Biochemist: An arginine stands out on one helix of our target, bacterial muconolactone Delta-isomerase, its positive charge flanked by a glutamate and an aspartate.

The target is: MLFHVRMDVTIPPELDPDVRTRLVAEERERALDLQRSGVWPQLWRIVGKYSNISIFDVTTGDELHTLLSSLPLFPYMTIEVTALATHPSKLMP

The starting antibody Fv is: VH: EVHLVESGGGLVQPGRSLRLSCAASGFTFDDYAMHWVRQAPGKGLEWVSDIDIDGSDTGYADSVKGRFTVSRDNAKNSLYLQMNSLRGEDTAIYYCAKPGNPLGGSNLIEMNVWGQGTTVTVSS VL: DIQMTQSPILLSASVGDRVTITCRASQSISLYLNWYQQRTNGSPRLLIYAAKILKSGVPSRFSGSGSGTDFTLTINSLQPDDEADYYCQQGESGLPITFGAGTRLEIK

Structure prediction before any mutation:
């Protein structure tokens, strides 16, 4: 099942710079894990923002929440999720 | 590089006490909950205890509840396990472990990095 | 508490084999299942988290599957370095953390 996910990241400016650097590095590592596993087939930068548009391929909302909440930057994200279905006018994949 | 180094293990008699330490480096210690996990000789892994980022919330396995106390000193990047009223069944290698996700929010707890362990032997 | 039942307890296989280790939870745990490897005289090492996500640096011959109560760790093309004990672990926040009893994988 595909989910469209928008993640907007706001890291508090008072966060210790060394902590921030480590969180960002760990976020990258876990994001790469998820992408390599196939559950995160699309990841796009929103131009001009510390934000992304993503497609996740998972089975349930519980599965999606588990994966998103495992991201190190999750506490600093505003996340919007839209469940997707096959469109009847879609050309063959 | 993330390192966790346990110390304080040794040979002690039943009923005595021992204090384990775990020195952490290579990450911001006070942003992470921390865990103790033990392994009896020739046996599997057993979760022992956890502690939140400021030490205000602690958890214990039923087998150690009331006898063991977990604590942390964030200024020293150190995790501790005070073990009182030791029994033979507490004989094990004790590991400290760091989860992968800093701060709260995740429903998943995994032991991302492990120390080398320190051996506790409780014997007459 | 949630009981984690691993099988088999002991597994013997040859280099190049495909092997499967299973883990069953006594109640549904969604995807809150992790897999660890422990070589002789070594510390445990995280292989897979959230049932199917391969940790960075773990060889791609390892894979995980399942959700709910039944979970599987698979090793394709077994290598000598894969001789170890393997543990599953339930890790749902707010529940007591529990490990399976382990599976010993021996290379013949």
């Amino acid at each position: 099942m595909l989910f469209h996910v928008r993640m907007d990241v706001t890291i508090p400016p008072e966060l210790d710079p060394d902590v921030r650097t480590r969180l960002v590095a760990e976020e990258r590592e876990r994001a790469l894990d998820l992408q390599r596993s196939g559950v995160w087939p699309q990841l796009w930068r929103i131009v001009g923002k510390y934000s992304n548009i993503s497609i996740f391929d998972v089975t349930t909302g519980d599965e999606l929440h588990t994966l998103l909440s495992s991201l190190p930057l999750f506490p600093y994200m505003t996340i919007e999720v839209t469940a997707l279905a096959t469109h009847p006018s879609k050309l063959m994949p | 590089e993330v390192h966790l180094v346990e110390s304080g293990g040794g040979l002690v008699q039943p009923g005595r006490s021992l204090r384990l330490s775990c020195a952490a480096s290579g990450f911001t210690f006070d942003d992470y909950a921390m865990h103790w996990v033990r392994q009896a000789p020739g046996k599997g892994l057993e979760w022992v205890s956890d502690i939140d980022i400021d030490g205000s919330d602690t958890g214990y396995a039923d087998s150690v509840k009331g006898r063991f106390t977990v604590s942390r000193d964030n200024a020293k990047n150190s995790l501790y396990l005070q073990m009182n009223s030791l029994r033979g069944e507490d004989t094990a290698i004790y590991y400290c472990a760091k989860p992968g996700n800093p701060l709260g929010g995740s429903n998943l707890i995994e032991m991302n990095v492990w120390g080398q362990g320190t051996t506790v032997t409780v014997s007459s | 508490d949630i009981q984690m039942t691993q099988s088999p307890i002991l597994l013997s296989a040859s280099v190049g084999d495909r092997v499967t280790i299973t883990c069953r939870a006594s109640q549904s745990i969604s995807l809150y299942l992790n897999w660890y490897q422990q070589r002789t005289n070594g510390s445990p090492r995280l292989l897979i988290y959230a049932a199917k996500i391969l940790k960075s640096g773990v060889p791609s011959r390892f894979s995980g599957s399942g959700s709910g109560t039944d979970f599987t760790l698979t090793i394709n093309s077994l290598q000598p370095d894969d001789e170890a004990d393997y543990y599953c672990q339930q890790g749902e926040s707010g529940l007591p953390i529990t490990f399976g009893a382990g599976t010993r994988l021996e290379i013949k």

Structural biologist: That is Arg30. Target residues go unprefixed, H: and L: mark the heavy and light chains, and numbering is sequential along each. Every structure and binding change here is a computer prediction, with nothing measured at the bench. Each design is compared with the parent, the best so far.

Biochemist: The starting antibody has no reliable pose, so its contacts are unknown. What does H:T28N + H:Y32E + H:P102G + L:L31V do?

Structural biologist: These loop edits are predicted to diminish binding. The pose stays uncertain, leaving no contacts to explain why.

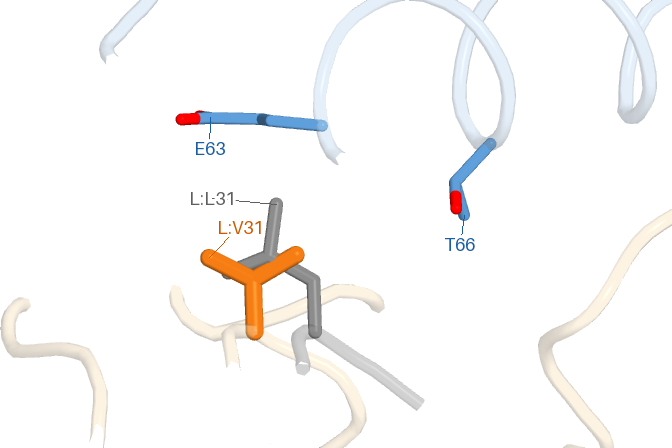
L:L31V near Glu63 and Thr66, with the old side chain gray, the new one orange and target residues blue. Throughout, dashed lines are the polar contacts of just the one model drawn; the text counts only contacts that most of the models share.

Biochemist: And H:N101D + H:P102L + H:G105F, all in CDR-H3?

Structural biologist: Predicted binding diminishes here too, again without a trustworthy pose.

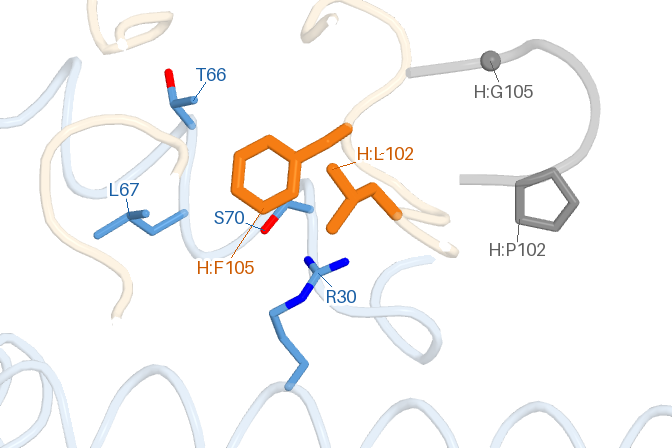
H:G105F and H:P102L near Arg30, Thr66, Leu67 and Ser70, with the old binder overlaid on the new pose.

Biochemist: What about L:Y49H, in the framework just before CDR-L2?

Structural biologist: The smaller ring is predicted to diminish binding. Its placement is too uncertain to suggest a reason.

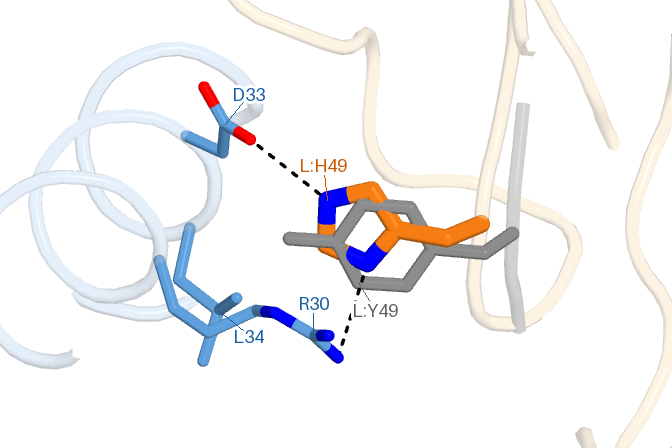
L:Y49H near Arg30, Asp33 and Leu34.

Biochemist: Still from the start, how does H:P102S + H:N107G + H:L108F + L:S56G fare?

Structural biologist: It is predicted to boost binding and becomes the parent, with a credible pose. H:Ser102 hydrogen-bonds to Arg22 and Glu26, and its backbone also bonds to Glu26. The L:Gly56 backbone bonds to Asp33, H:Phe108 grazes Arg30, and H:Gly107 has no lasting contact. Serine offers a hydroxyl and a backbone NH that proline lacks, which may help, though no edit is isolated.

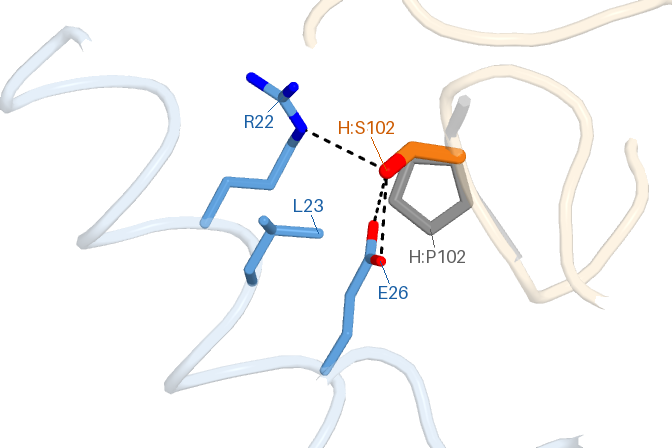
H:P102S near Arg22, Leu23 and Glu26, with the old binder overlaid on the new pose.

Biochemist: Next is H:D31F + H:L103I + L:G56S. In CDR-H1, H:Asp31 lies against Arg22 in a salt bridge. H:Leu103 has no stable contact, and L:Gly56 bonds to Asp33.

Structural biologist: Predicted binding is essentially unchanged, so the parent stays. H:Phe31 rests on Asp18, Val19 and Arg22, H:Ile103 meets Val19, and L:Ser56 keeps the backbone bond. The salt bridge may be replaceable.

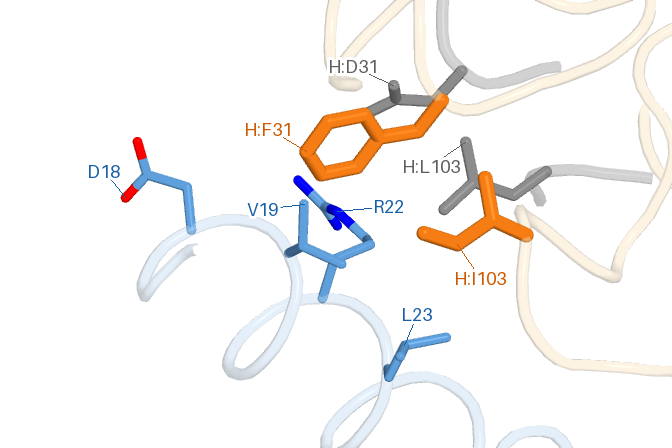
H:D31F and H:L103I near Asp18, Val19, Arg22 and Leu23.

Biochemist: In CDR-L1, L:Leu31 nestles against Glu63, Thr66 and Leu67. Does L:L31I matter?

Structural biologist: It is predicted to leave binding about level. Isoleucine covers the same residues, though H:Ser102 loses its backbone bond to Glu26. Either hydrophobic shape seems to fit.

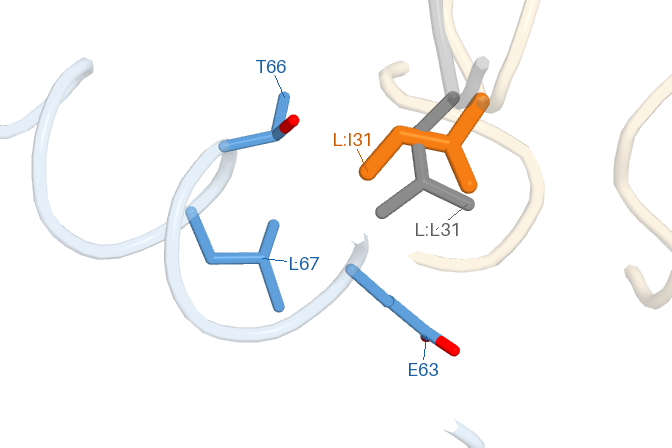
L:L31I beside Glu63, Thr66 and Leu67.

Biochemist: H:D31G removes the side chain that pairs with Arg22. What follows?

Structural biologist: A predicted boost in binding, and a new parent. H:Gly31 makes no persistent contact, and H:Ser106 leaves Ser70, so contacts don't explain the gain. An exposed salt bridge often contributes little, and glycine might let the loop relax.

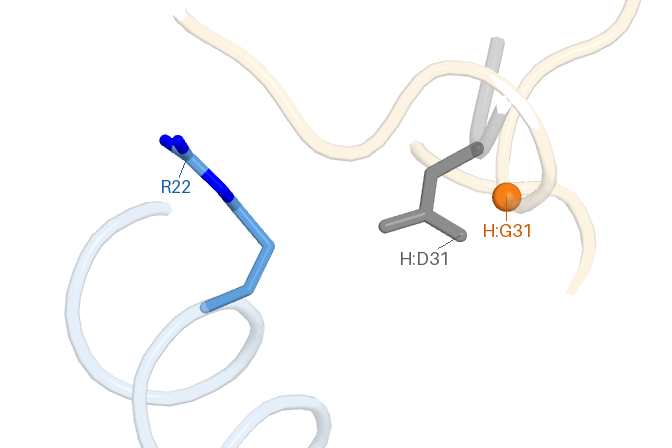
H:D31G near Arg22.

Biochemist: Now H:T28S + H:S102P + L:L31D + L:Y49F. H:Thr28 brushes Arg22, H:Ser102 bonds to Glu26, and L:Leu31 covers its usual patch. L:Tyr49 lies against Arg30 and Asp33, hydrogen-bonding to both.

Structural biologist: Together they are predicted to diminish binding sharply, and the pose becomes unreliable. Two hydrogen-bonding hydroxyls vanish and a negative charge is introduced near Glu63; any of these could be responsible.

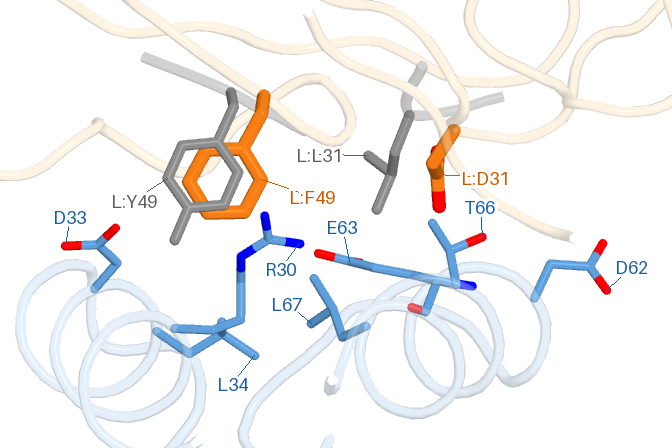
L:Y49F and L:L31D near Arg30, Asp33, Glu63, Thr66 and Leu67.

Biochemist: H:Pro99, at the base of CDR-H3, has no regular target contact. What of H:P99E?

Structural biologist: Predicted binding holds about steady, and the parent stays. Glutamate doesn't engage the target either.

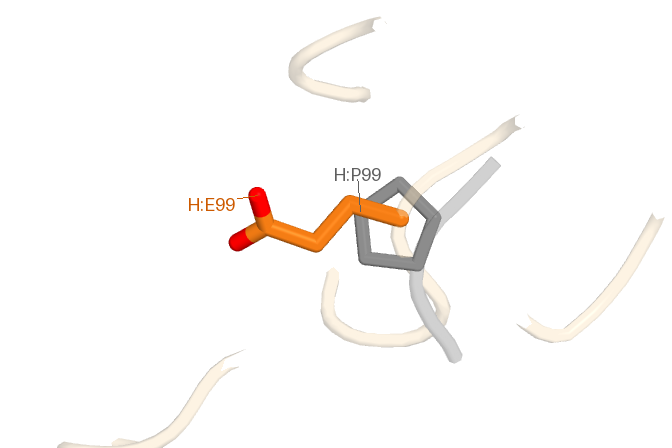
H:P99E, with no target residue close enough to draw.

Biochemist: L:Y49M changes only the tyrosine that engages Arg30 and Asp33.

Structural biologist: That alone is predicted to diminish binding greatly, leaving no dependable pose. Histidine also fared worse, so tyrosine's broad ring and far-reaching hydroxyl probably suit this charged pair.

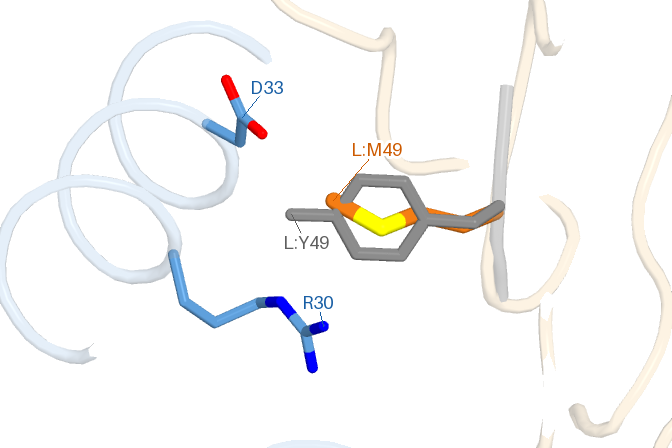
L:Y49M near Arg30 and Asp33.

Biochemist: H:Asn101 hydrogen-bonds to Arg30 and the Ser70 backbone. How does H:N101L compare?

Structural biologist: It is predicted to boost binding and takes over as parent. Leucine settles against Glu26, Arg30 and Pro72. Those charged residues have hydrocarbon stems, and covering them along with the proline probably outweighs the lost hydrogen bonds.

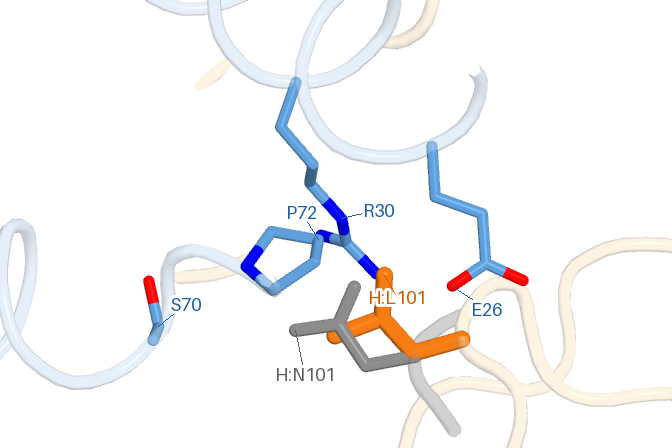
H:N101L among Glu26, Arg30, Ser70 and Pro72.

Biochemist: H:Pro99 still makes no steady contact. What does H:P99E do on this parent?

Structural biologist: This time predicted binding diminishes. Glutamate stays clear of the target, but H:Ser102 loses its side-chain and backbone bonds to Glu26. The edit may shift the loop, depending on its neighbours.

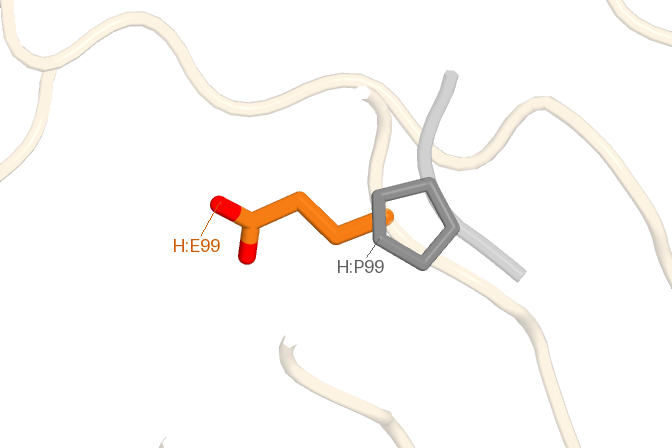
H:P99E, with no target residue within drawing range.

Biochemist: Consider L:L31I + L:K55Q + L:G56S + L:G91S. L:Leu31 sits on its patch, L:Lys55 skims Asp33, L:Gly56 bonds to it, and L:Gly91 in CDR-L3 has no firm contact.

Structural biologist: The set is predicted to diminish binding. The replacements keep the same contacts, and H:Thr28 gains packing on Arg22, but H:Leu101 leaves Arg30 and H:Ser102 leaves Arg22. The cost may be indirect, through CDR-H3.

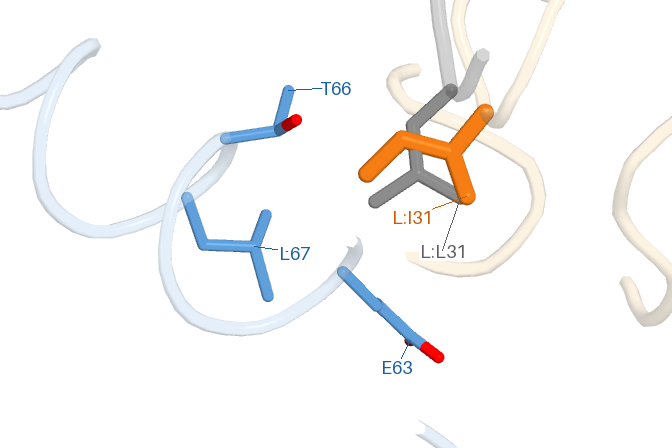
L:L31I against Glu63, Thr66 and Leu67.

Biochemist: And H:S102N + H:L103I + L:Y32I? H:Ser102 bonds to Arg22 and Glu26, H:Leu103 contacts Leu23, and L:Tyr32 leans on Thr66.

Structural biologist: Diminished binding is the prediction. H:Ile103 keeps Leu23, but H:Asn102 disengages and L:Ile32 only grazes Thr66. H:Leu101 trades Arg30 for Leu23, and L:Leu31 loses Thr66. Asparagine may fit serine's niche poorly, although the tyrosine edit could also contribute.

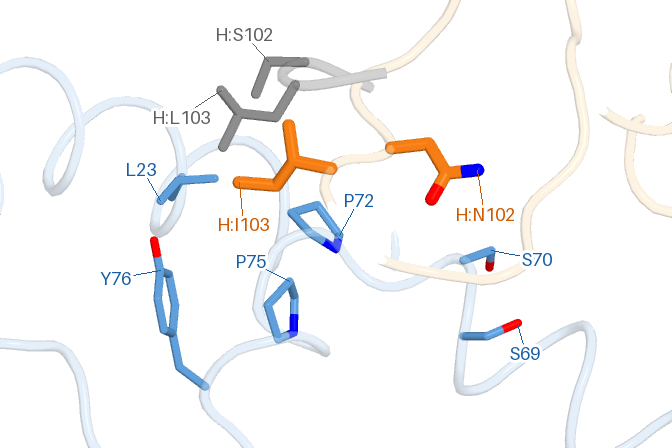
H:L103I and H:S102N near Leu23, Ser70 and Pro72, with the old binder overlaid on the new pose.

Biochemist: Then H:I53V + H:P99E + H:G100L. Neither H:Ile53 in CDR-H2 nor H:Pro99 holds the target, and H:Gly100 just reaches Glu26.

Structural biologist: The trio is predicted to boost binding, making it the parent. H:Val53 and H:Glu99 remain out of contact, H:Leu100 brushes Glu26 and Arg30, and H:Thr28 now packs against Arg22. These modest changes hardly explain the gain. Since H:P99E never helped alone, its companions or the combination may matter.

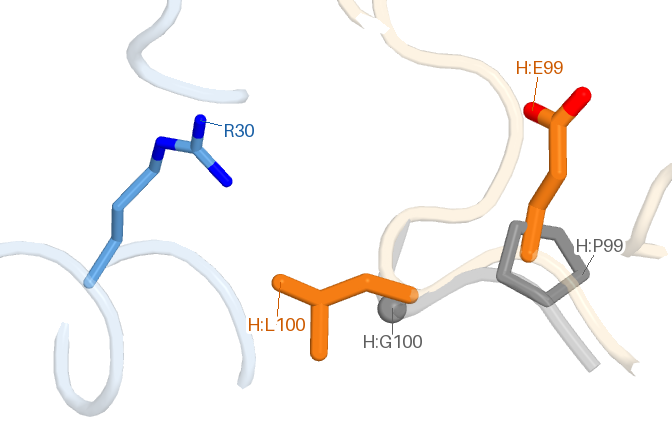
H:G100L and H:P99E near Arg30.

Biochemist: What about H:E110V + L:L54Q + L:G56A? H:Glu110 forms a salt bridge with Arg30, while the L:Leu54 and L:Gly56 backbones bond to Ser37 and Asp33, respectively.

Structural biologist: They are predicted to diminish binding severely. L:Gln54 keeps its bond, but H:Val110 loses the bridge and L:Ala56 merely skims Asp33 and Arg36. H:Leu101 comes off Glu26 and Arg30, and H:Ser102 loses its Arg22 bond. Leaving Arg30 without its charge partner is a plausible cause, though not an isolated one.

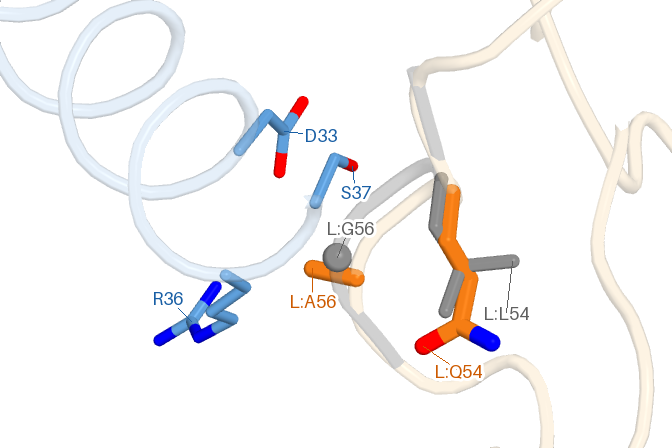
L:L54Q and L:G56A near Asp33, Arg36 and Ser37.

Biochemist: Take H:S102W + H:L103R + L:Y32N. H:Ser102 holds Arg22 and Glu26, H:Leu103 lightly touches Val19, Arg22 and Leu23, and L:Tyr32 rests on Thr66.

Structural biologist: Predicted binding diminishes steeply. H:Trp102 lies on Val19 and Leu23 without serine's hydrogen bonds, while H:Arg103 and L:Asn32 disengage. H:Leu101 swaps Glu26 for Ser70, H:Phe108 leaves Ser70, and H:Thr28 leaves Arg22. Tryptophan's bulk may displace the loop, though the other edits could share the blame.

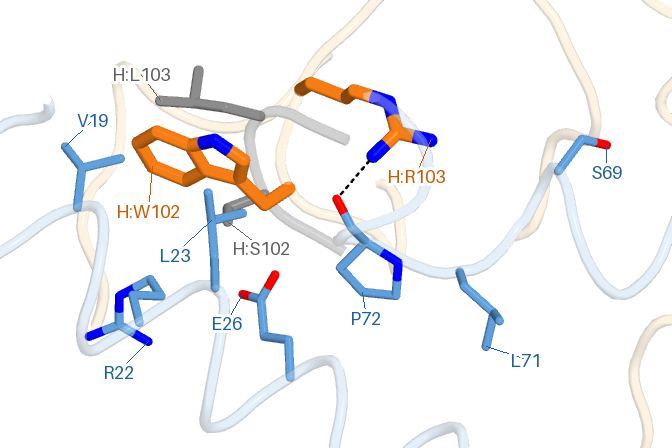
H:S102W and H:L103R near Val19, Arg22, Leu23, Glu26 and Pro72.

Biochemist: H:Leu100 only brushes Glu26 and Arg30. What does H:L100Y do?

Structural biologist: It is predicted to leave binding much the same, so the parent stands. Tyrosine reaches Glu29 while H:Ser102 loses its Arg22 bond, perhaps an even trade.

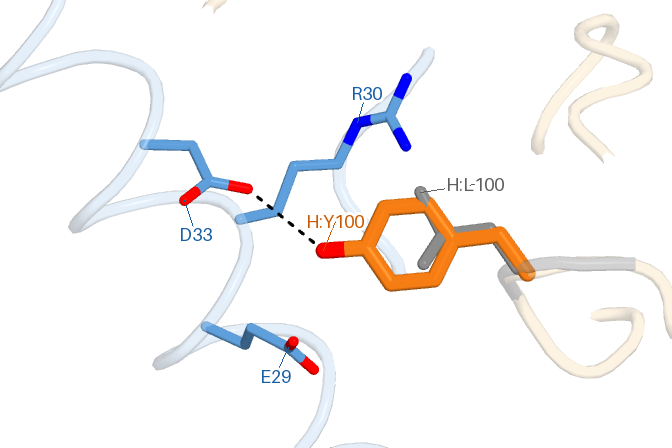
H:L100Y near Glu29, Arg30 and Asp33.

Biochemist: Which design comes out best overall?

Structural biologist: The one carrying H:D31G + H:I53V + H:P99E + H:G100L + H:N101L + H:P102S + H:N107G + H:L108F + L:S56G. Its modelled interface is confident, and its predicted binding far exceeds the start's.

Its sequence is: VH: EVHLVESGGGLVQPGRSLRLSCAASGFTFDGYAMHWVRQAPGKGLEWVSDIDVDGSDTGYADSVKGRFTVSRDNAKNSLYLQMNSLRGEDTAIYYCAKELLSLGGSGFIEMNVWGQGTTVTVSS VL: DIQMTQSPILLSASVGDRVTITCRASQSISLYLNWYQQRTNGSPRLLIYAAKILKGGVPSRFSGSGSGTDFTLTINSLQPDDEADYYCQQGESGLPITFGAGTRLEIK

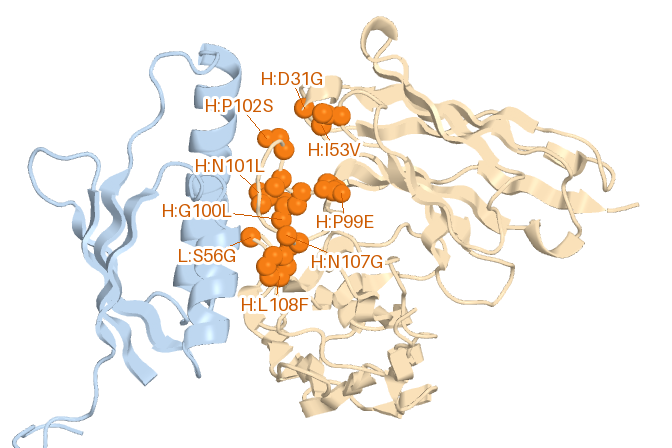
The final complex, with the target pale blue, the binder pale orange and side chains differing from the start as orange spheres.

Biochemist: So what does this target want from a binder?

Structural biologist: Around Arg30, the predictions favor hydrophobic cover from H:Leu101, a negative charge from H:Glu110, and L:Tyr49, whose ring packs there while it hydrogen-bonds to Asp33. Arg22 and Glu26 suit a small hydrogen-bonding residue, H:Ser102, supported by H:Tyr32 and H:Thr28.

Hydrophobic or aromatic side chains at L:31, L:32 and H:108 cover the helix from Glu63 to Ser70, with L:Lys52 and L:Ser67 meeting Glu63's charge. L:Ile53 packs among Leu34, Val39 and Leu67, and the CDR-L2 backbone bonds to Asp33 and Ser37.

The predictions prefer glycine to aspartate at H:31 and argue most directly against replacing L:Tyr49. They also discourage proline or bulk at H:102 and losing H:Glu110 or L:Tyr32, although that evidence comes from combined edits.